The starting design is an 82-residue helical minibinder that lays its first two helices against a largely helical face of its target, cell division cycle protein 16 homolog (isoform X2, from Bilateria). The target sequence may represent just one domain of that protein.

Target: MFQVTVDKWEPLLNNLGHVCRKLKKYAEALDYHRQALVLIPQNASTYSAIGYIHSLMGNFENAVDYFHTALGLRRDDTFSVTMLGHCIEMYIGDSEAYIGNLK

Starting design: EDFETAKNVLKTFRERGSPRVALFYALIMARKGIRGGKLSVKEFVRLVKEDFTPEEVKALERAVERGDVEEVARIILKKVKE

Backbone model:
Amino acid sequence: MFQVTVDKWEPLLNNLGHVCRKLKKYAEALDYHRQALVLIPQNASTYSAIGYIHSLMGNFENAVDYFHTALGLRRDDTFSVTMLGHCIEMYIGDSEAYIGNLK
Amino acid sequence: EDFETAKNVLKTFRERGSPRVALFYALIMARKGIRGGKLSVKEFVRLVKEDFTPEEVKALERAVERGDVEEVARIILKKVKE
């Protein structure tokens, strides 16, 4: 009974996250996806969605963390590895700014 | 698990002809290693040392042992800019 409720709510929370992202409401999108992770913590697609939102916000360290987690859960996640590469490439041209962010 | 994931990701980027992307990814994964990142210091060195000369590996290992995150970043970024 509890499991059936989780199975219905987790996809709805992730869909709300996707809608919020498309509306550029990134803080709300992250909140919905995090709520989905509370229900099913091993869903690779949710980590990938959170990583993507972070990349759109320019939070590239967080984006890489989340895409890495997604790839640990689903090794052949082509979207996550492609987006991970894009996040890194956006950084490479500004190595001095990156050094400043390590502090 | 994080080591094996990182190993697979690095292999993918090296195969795509993007070794600079691989090094930056490894740096990001390891930068929290001193403060609880996804890769330990030893794991980081094991993943990236094939991309460096023996002298550079020694410099990396010394910087990591001192906890000198800025020096680790400088060594990686110098390699990336080459």
């Amino acid at each position: 009974m509890f499991q059936v409720t989780v199975d219905k709510w987790e996809p709805l929370l992730n869909n709300l996250g996707h809608v919020c992202r498309k509306l550029k409401k990134y803080a709300e999108a992250l909140d919905y996806h995090r709520q989905a992770l509370v229900l099913i913590p091993q869903n690779a697609s949710t980590y990938s969605a959170i990583g993507y939102i972070h990349s759109l916000m320019g939070n590239f360290e967080n984006a890489v963390d989340y895409f890495h987690t997604a790839l640990g859960l689903r090794r052949d996640d082509t979207f996550s590895v492609t987006m991970l590469g894009h996040c890194i490439e956006m950084y490479i041209g500004d190595s001095e700014a990156y050094i400043g962010n390590l502090k | 698990e994080d080591f094996e994931t990182a190993k697979n990701v690095l292999k993918t980027f090296r195969e795509r002809g993007s070794p600079r992307v691989a090094l930056f990814y490894a740096l990001i994964m390891a930068r929290k290693g001193i403060r609880g990142g996804k890769l330990s210091v030893k794991e980081f060195v094991r993943l990236v040392k094939e991309d460096f000369t023996p002298e550079e590996v020694k410099a990396l290992e010394r910087a990591v042992e001192r906890g000198d995150v800025e020096e680790v970043a400088r060594i990686i970024l110098k390699k990336v800019k080459e």

Every structure here, and every gain, loss or tie in binding, is computed rather than measured.

On binder helix 1, T5 rests against the target's H68, L71 and G72, and F13 against V81, L84 and G85. Helix 2 brings V21, F24, Y25, L27, I28 and M29 onto a mostly nonpolar surface that includes the target's V64, I88, I92 and Y98. The binder's D2 and Y25 hydrogen-bond to target H68, and its R31 pairs with target E61. From helix 5, A73 and L77 reach the target's L102 and I99, respectively. Each variant is built on the best design so far and judged against it.

When it comes to F13Y, predicted binding stays about where it was. Tyrosine covers the target's V81, L84 and G85 as phenylalanine does, and adds hydrogen bonds to the backbone of V81 and G85, while binder K38 leaves target H68. The new bonds may only repay the cost of taking a hydroxyl out of water. The edit is not kept.

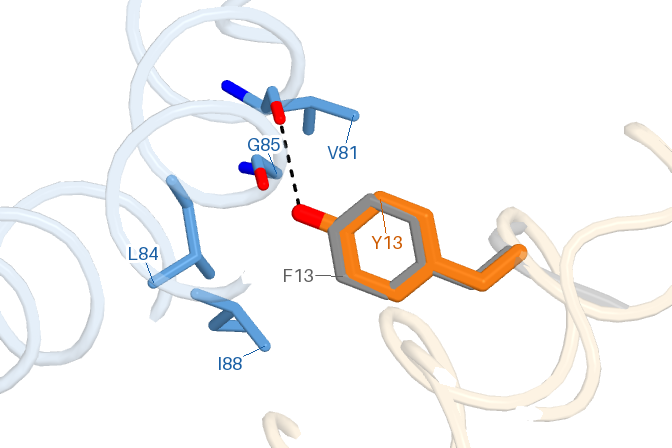
F13Y beside target V81, L84, G85 and I88, with the old side chain in gray, the new one in orange and target residues in blue. Each close-up shows one of several predicted models, with close polar atoms joined by dashes; the discussion ignores those that don't recur across predictions.

The Y25E variant's predicted affinity decreases. Glutamate still hydrogen-bonds to target H68, but gives up the ring's packing against V64, L84 and I88, and the binder's D2, T5 and M29 all lose H68. New contacts elsewhere, including a salt bridge from binder R20 to target E89, do not compensate. A carboxylate is probably a poor substitute for a ring on so greasy a patch, and tyrosine stays.

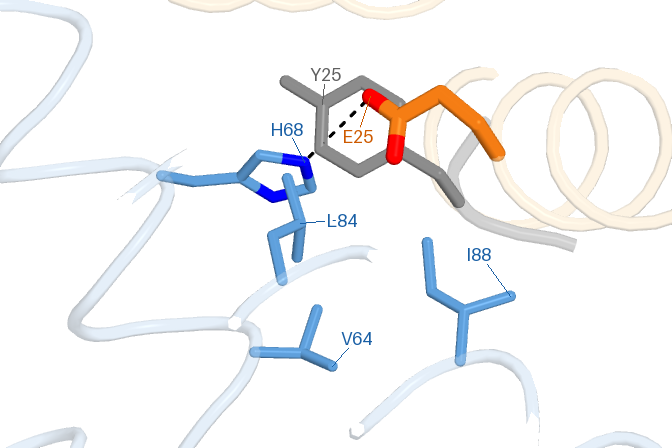
Y25E with target V64, H68, L84 and I88.

For the variant combining F13L and F24M, computed affinity holds steady. Leucine 13 keeps target L84 but lets go of V81 and G85. Methionine 24 keeps target I88 and I92 and trades Y98 for Y91. Nonaromatic hydrophobic residues seem acceptable as a pair, though one edit could be masking the other. Neither is carried forward.

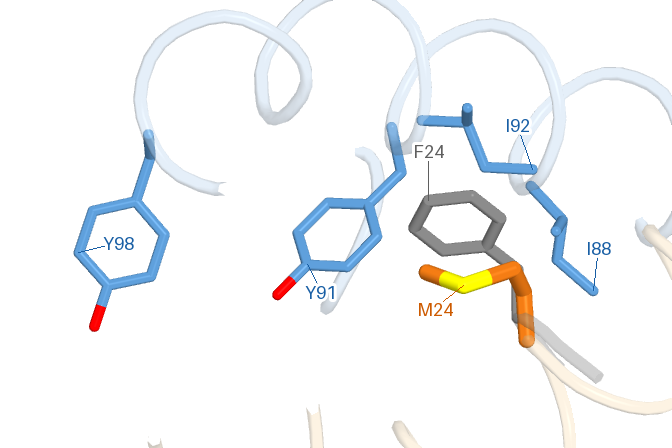
F24M among target I88, Y91, I92 and Y98.

Variant I28L is predicted to bind more tightly than the starting design. Isoleucine touches only the target's V64, whereas leucine also reaches Y91 and Y98, and a salt bridge appears between binder K81 and target E96. The two side chains are the same size, so the benefit plausibly comes from shape: leucine branches farther from the backbone and also suits a helix better. This becomes the best design so far.

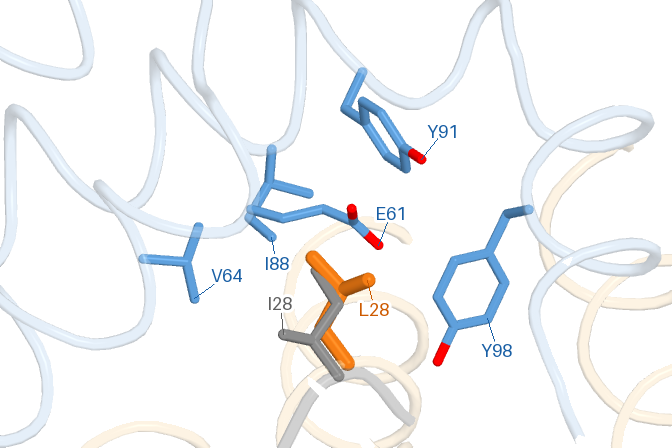
I28L with target E61, V64, I88, Y91 and Y98.

With E1M and F24L together, modelled binding gets better. Position 1 has no settled contact before or after. At 24, leucine holds the target's I88 and I92 but releases Y91 and S95. Around it, binder L28 gains target I92, Y25 packs against target H68, and K32 pairs with target D65, although some contacts go, including binder D2's hydrogen bond. A smaller residue may let helix 2 settle differently, but the credit cannot be divided between the edits. Both are carried forward alongside I28L.

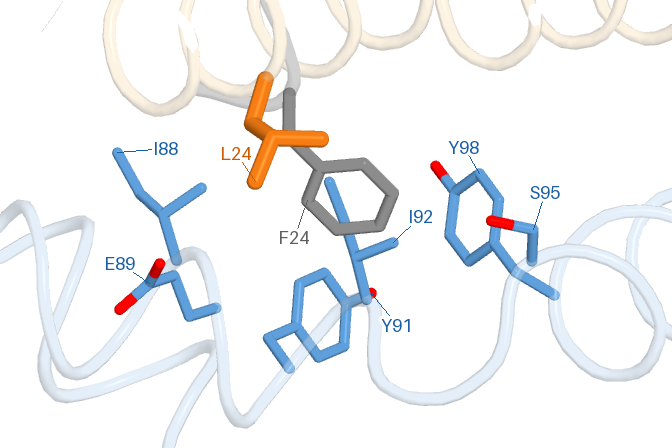
F24L with target I88, E89, Y91, I92, S95 and Y98.

The predicted affinity of the V21M and Y25F variant falls sharply. Beforehand, binder V21 lies against the target's G85 and E89, and Y25 hydrogen-bonds to target H68 while packing against it, L84 and I88. The variant cannot be placed reliably on the target, so there are no new contacts to read. Losing the hydroxyl or crowding position 21 could each be responsible, and both edits are dropped.

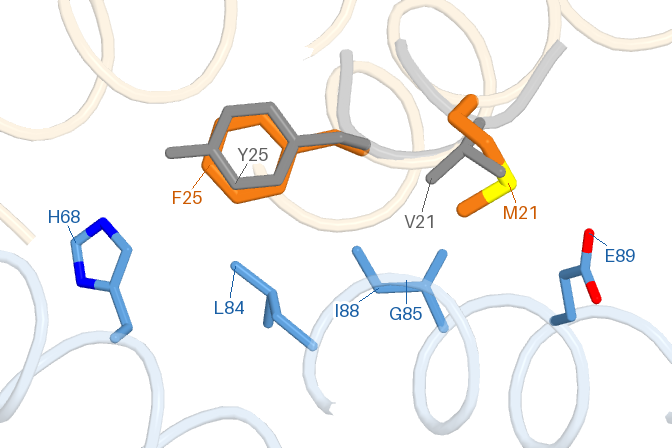
Y25F and V21M with target H68, L84, G85, I88 and E89.

For R16T with R20K, expected affinity is essentially unchanged. The binder's R16 had leaned on target V81 and its R20 had formed a salt bridge with target E89, while neither replacement finds a lasting partner. Those arginine contacts appear to be worth little, perhaps because water competes well for charged groups. The best design so far stands.

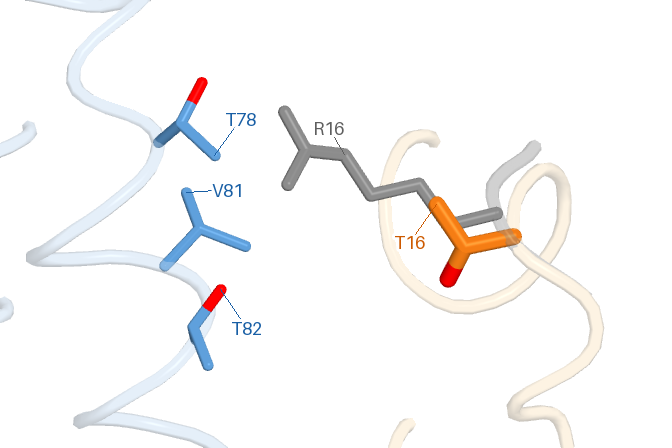
R16T near target T78, V81 and T82.

The variant carrying L24F and G33L is predicted to be on par with the best design so far. The restored phenylalanine touches target I88 and I92, just as leucine does, and position 33 stays clear of the target either way. Position 24 seems to accept several hydrophobic shapes, which is further reason not to credit the earlier gain to F24L alone. Neither edit is kept.

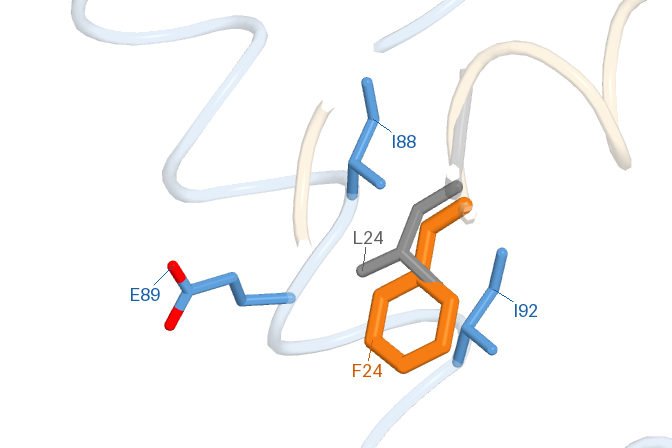
L24F against target I88, E89 and I92.

When Y25W is paired with R35K, predicted binding gets much worse. Tryptophan still lies against the target's H68, L84 and I88 but makes no hydrogen bond to H68, while lysine 35 gives up only a glancing contact with target L102. Position 25 is the likelier cause, through the missing bond or the bulkier ring, although this pair does not isolate it. The variant is set aside.

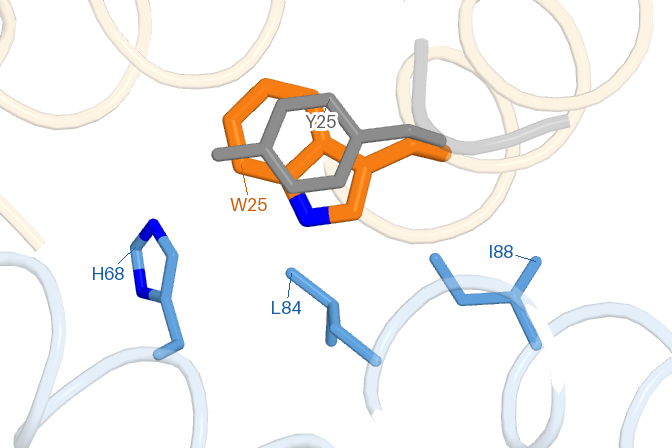
Y25W with target H68, L84 and I88.

The R20K and R74A variant's computed affinity is maintained. The salt bridge to target E89 disappears again, and alanine 74 cannot reach target I99 as arginine did, while binder T5 regains target L71. This reinforces the impression that the E89 bridge is dispensable. Nothing is carried forward.

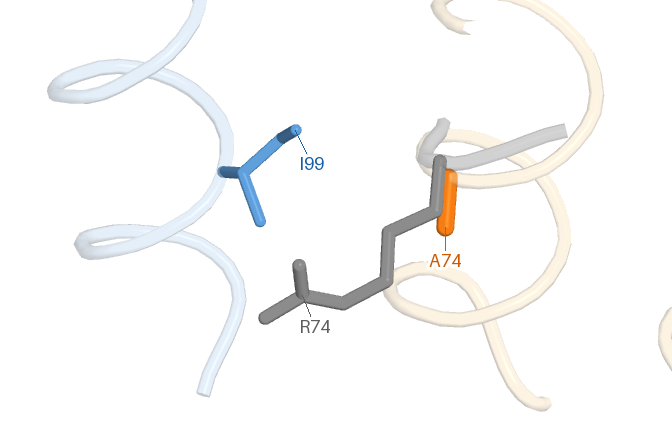
R74A beside target I99.

For Y25N, predicted affinity declines steeply. Asparagine preserves the hydrogen bond to target H68 and some contact with I88, but no longer packs against H68 or L84. The binder's T5 and V69 also slip off target H68 and L102, respectively. As with glutamate, the bond alone is not enough. Tyrosine, which stays, probably works by supplying a broad ring and a polar tip together.

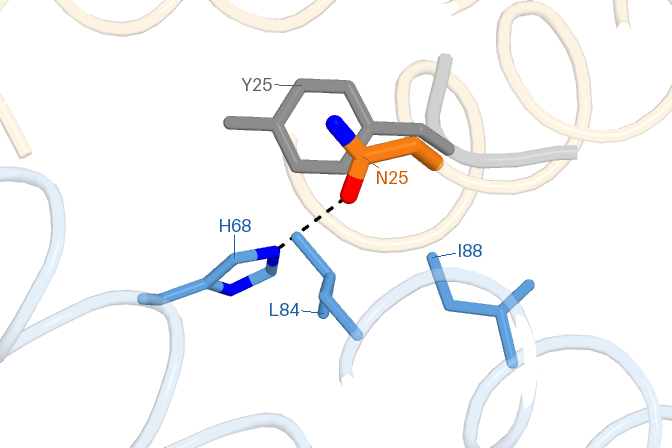
Y25N with target H68, L84 and I88.

The variant with R16F and L77D is expected to bind far more loosely than the best design so far. Phenylalanine 16 loses the arginine's contact with target V81. Aspartate 77 stays against target I99 but loses S95, and binder L24 comes off target I88. Since R16 was replaced earlier without evident cost, suspicion falls on putting a charge against nonpolar I99, though R16F may contribute. Both are discarded.

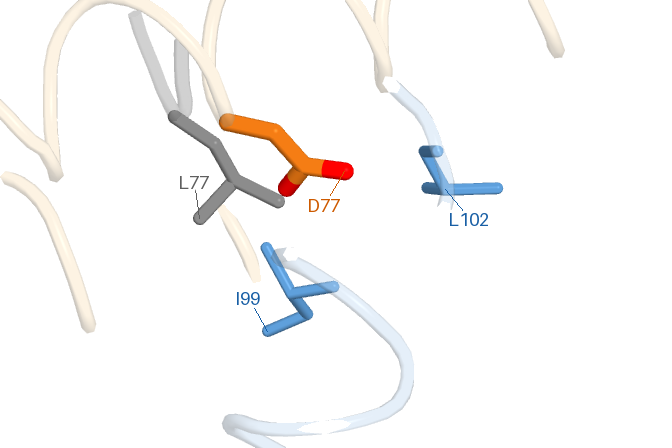
L77D near target I99 and L102, with the old binder laid onto the new pose.

With R16I and A73W, modelled binding gets far worse. Isoleucine 16 also loses target V81. Alanine 73 only grazes the target's Y98, I99 and L102, whereas tryptophan presses against I99 and L102, and binder V69 loses L102. Several contacts are gained elsewhere, so the contacts alone do not explain the drop. The large indole may be too much for a close approach between helices, and neither edit is kept.

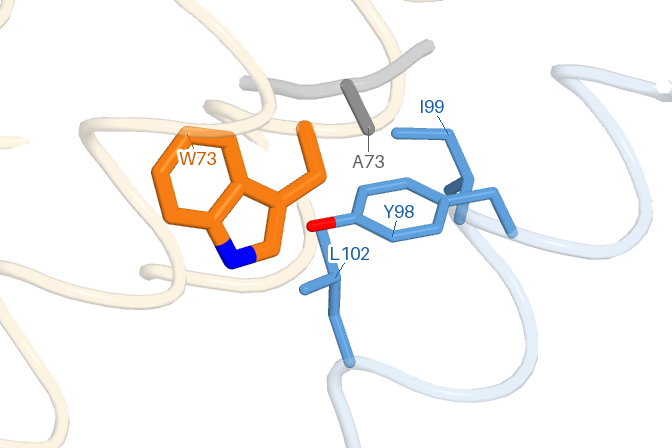
A73W with target Y98, I99 and L102.

The predicted affinity of the V9I and L27W variant decreases. Isoleucine 9 extends valine's contact with target L71 to H68 and L84, while tryptophan 27 exchanges target Y98 for I92. Farther along, binder V69 and L77 lose target L102 and S95, respectively. The added bulk may gain local contact at the expense of the seating of helix 5. The best design so far is unchanged.

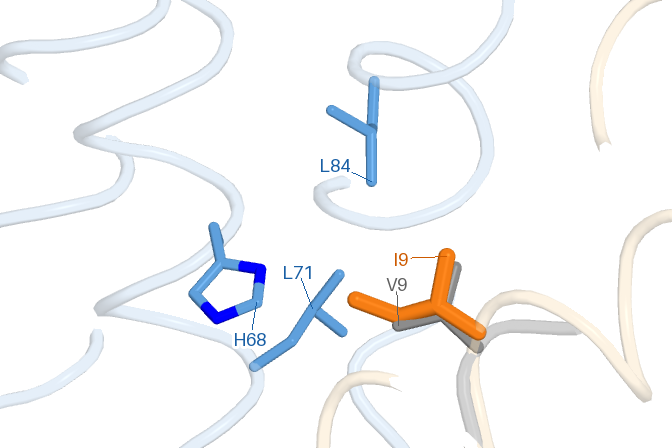
V9I among target H68, L71 and L84.

For F13V, computed affinity declines. Phenylalanine spreads across the target's V81, L84 and G85, but valine merely brushes V81 and L84. Contacts shift along binder helix 1, with T5 losing target H68 and G72, and T12 moving from target V81 to R75. Valine is probably too short to fill this site, so F13 stays.

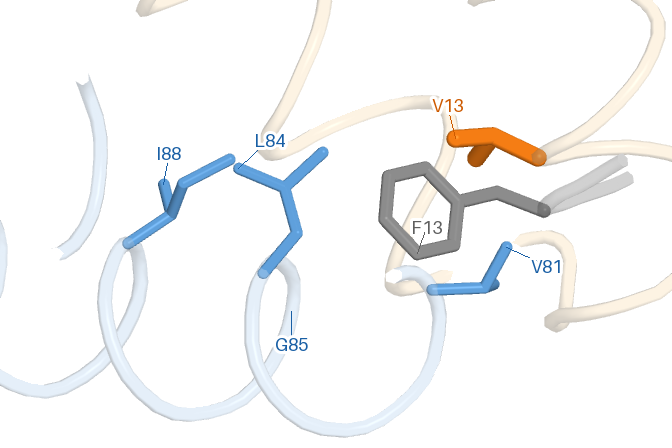
F13V with target V81, L84, G85 and I88.

The variant combining A22I and G33L is predicted to bind more tightly than the best design so far. Neither position has a persistent target contact, before or after. Elsewhere, binder T5, V9 and L27 gain target L71, L84 and I92, respectively, while binder N8 loses target R75. The effect looks indirect, perhaps from better internal packing and a steadier helix 2 once its glycine is replaced. G33L brought no gain alongside L24F, but that does not isolate A22I here. Both edits are carried forward.

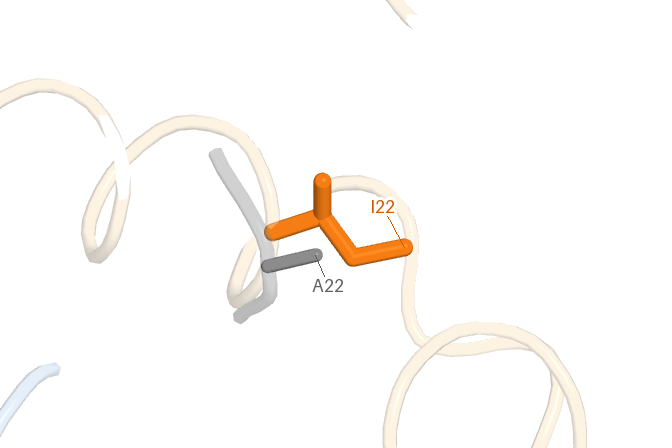
A22I, with no target residue close enough to be drawn.

When it comes to F13L on its own, predicted binding gets worse. The phenylalanine now covers the target's V81, L84, G85 and I88, whereas leucine only skims V81, and binder L27 loses target I92. The same edit was tolerated alongside F24M in the starting design, where it still held target L84. Either that partner compensated or the ring matters more in the present arrangement. F13 is retained.

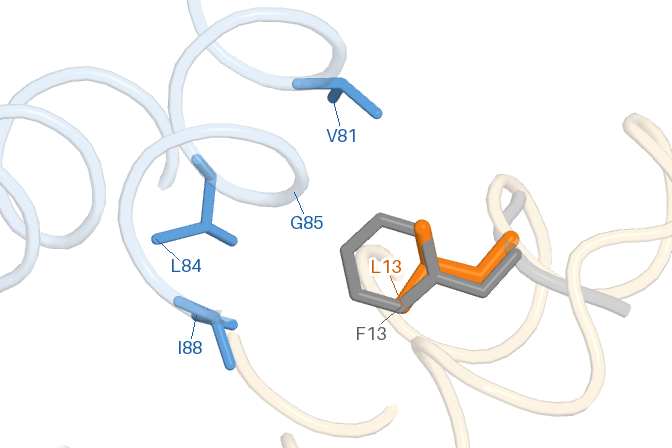
F13L with target V81, L84, G85 and I88.

The V9Y and F13H variant's expected affinity decreases. Where valine 9 touches target L84, tyrosine also reaches L71 and V81 and hydrogen-bonds to the backbone of V81 and G85. Histidine 13, however, keeps only a faint touch on V81, and binder T12, R16 and V21 lose contacts too. The tyrosine appears to take over part of phenylalanine's site without making up for the smaller, more polar ring at 13. Neither edit is kept.

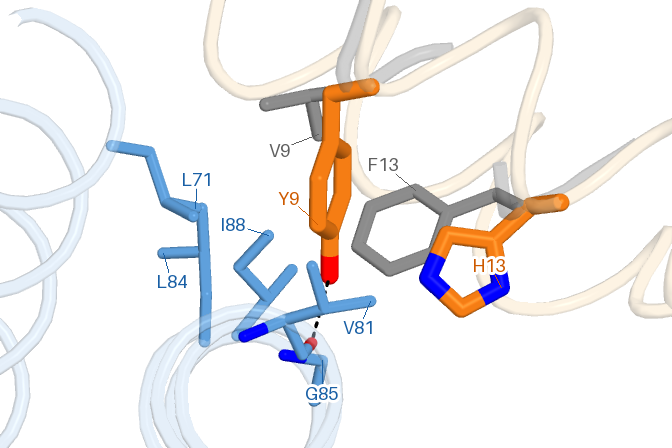
V9Y and F13H with target L71, V81, L84, G85 and I88.

The best design overall carries E1M, A22I, F24L, I28L and G33L. It is predicted to bind far better than the starting design, and its interface is modelled with confidence.

Final design: MDFETAKNVLKTFRERGSPRVILLYALLMARKLIRGGKLSVKEFVRLVKEDFTPEEVKALERAVERGDVEEVARIILKKVKE

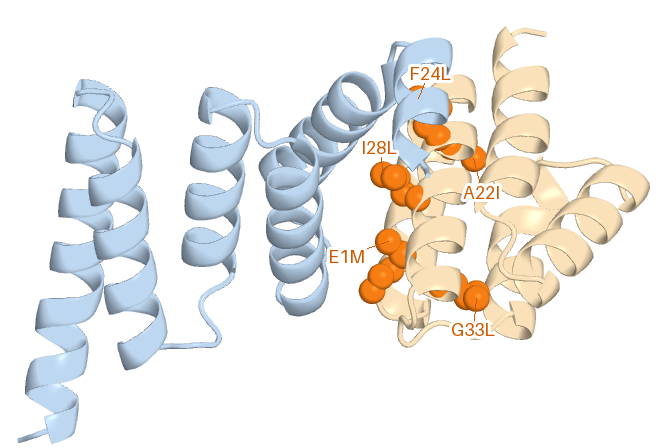
The whole final complex, with the target in pale blue, the binder in pale orange and the side chains that differ from the start as orange spheres.

The predictions favor a binder that covers the target's nonpolar stripe, from V81 and L84 through I88 and I92 to I99, with side chains that fit closely. Binder position 25 is the most demanding: it wants tyrosine, which both packs and hydrogen-bonds to target H68, and every variant replacing it loses ground. Position 13 is best served by phenylalanine, with tyrosine comparable in the starting design. Position 28 favors leucine over isoleucine, reaching toward target Y91, while 24 accepts several hydrophobic residues. Isoleucine 22 and leucine 33 are favored as a pair, apparently supporting the interface indirectly.

Salt bridges accompany this core, from binder R31 and R35 to target E61 and from K32 to target D65, though their worth is not isolated, and the one from binder R20 to target E89 seems expendable. On the evidence of paired edits, the predictions also favor keeping leucine at binder positions 27 and 77 and a small residue at 73. They argue against tryptophan at 27 or 73, a negative charge against target I99, and shrinking the aromatic side chains at 13 and 25.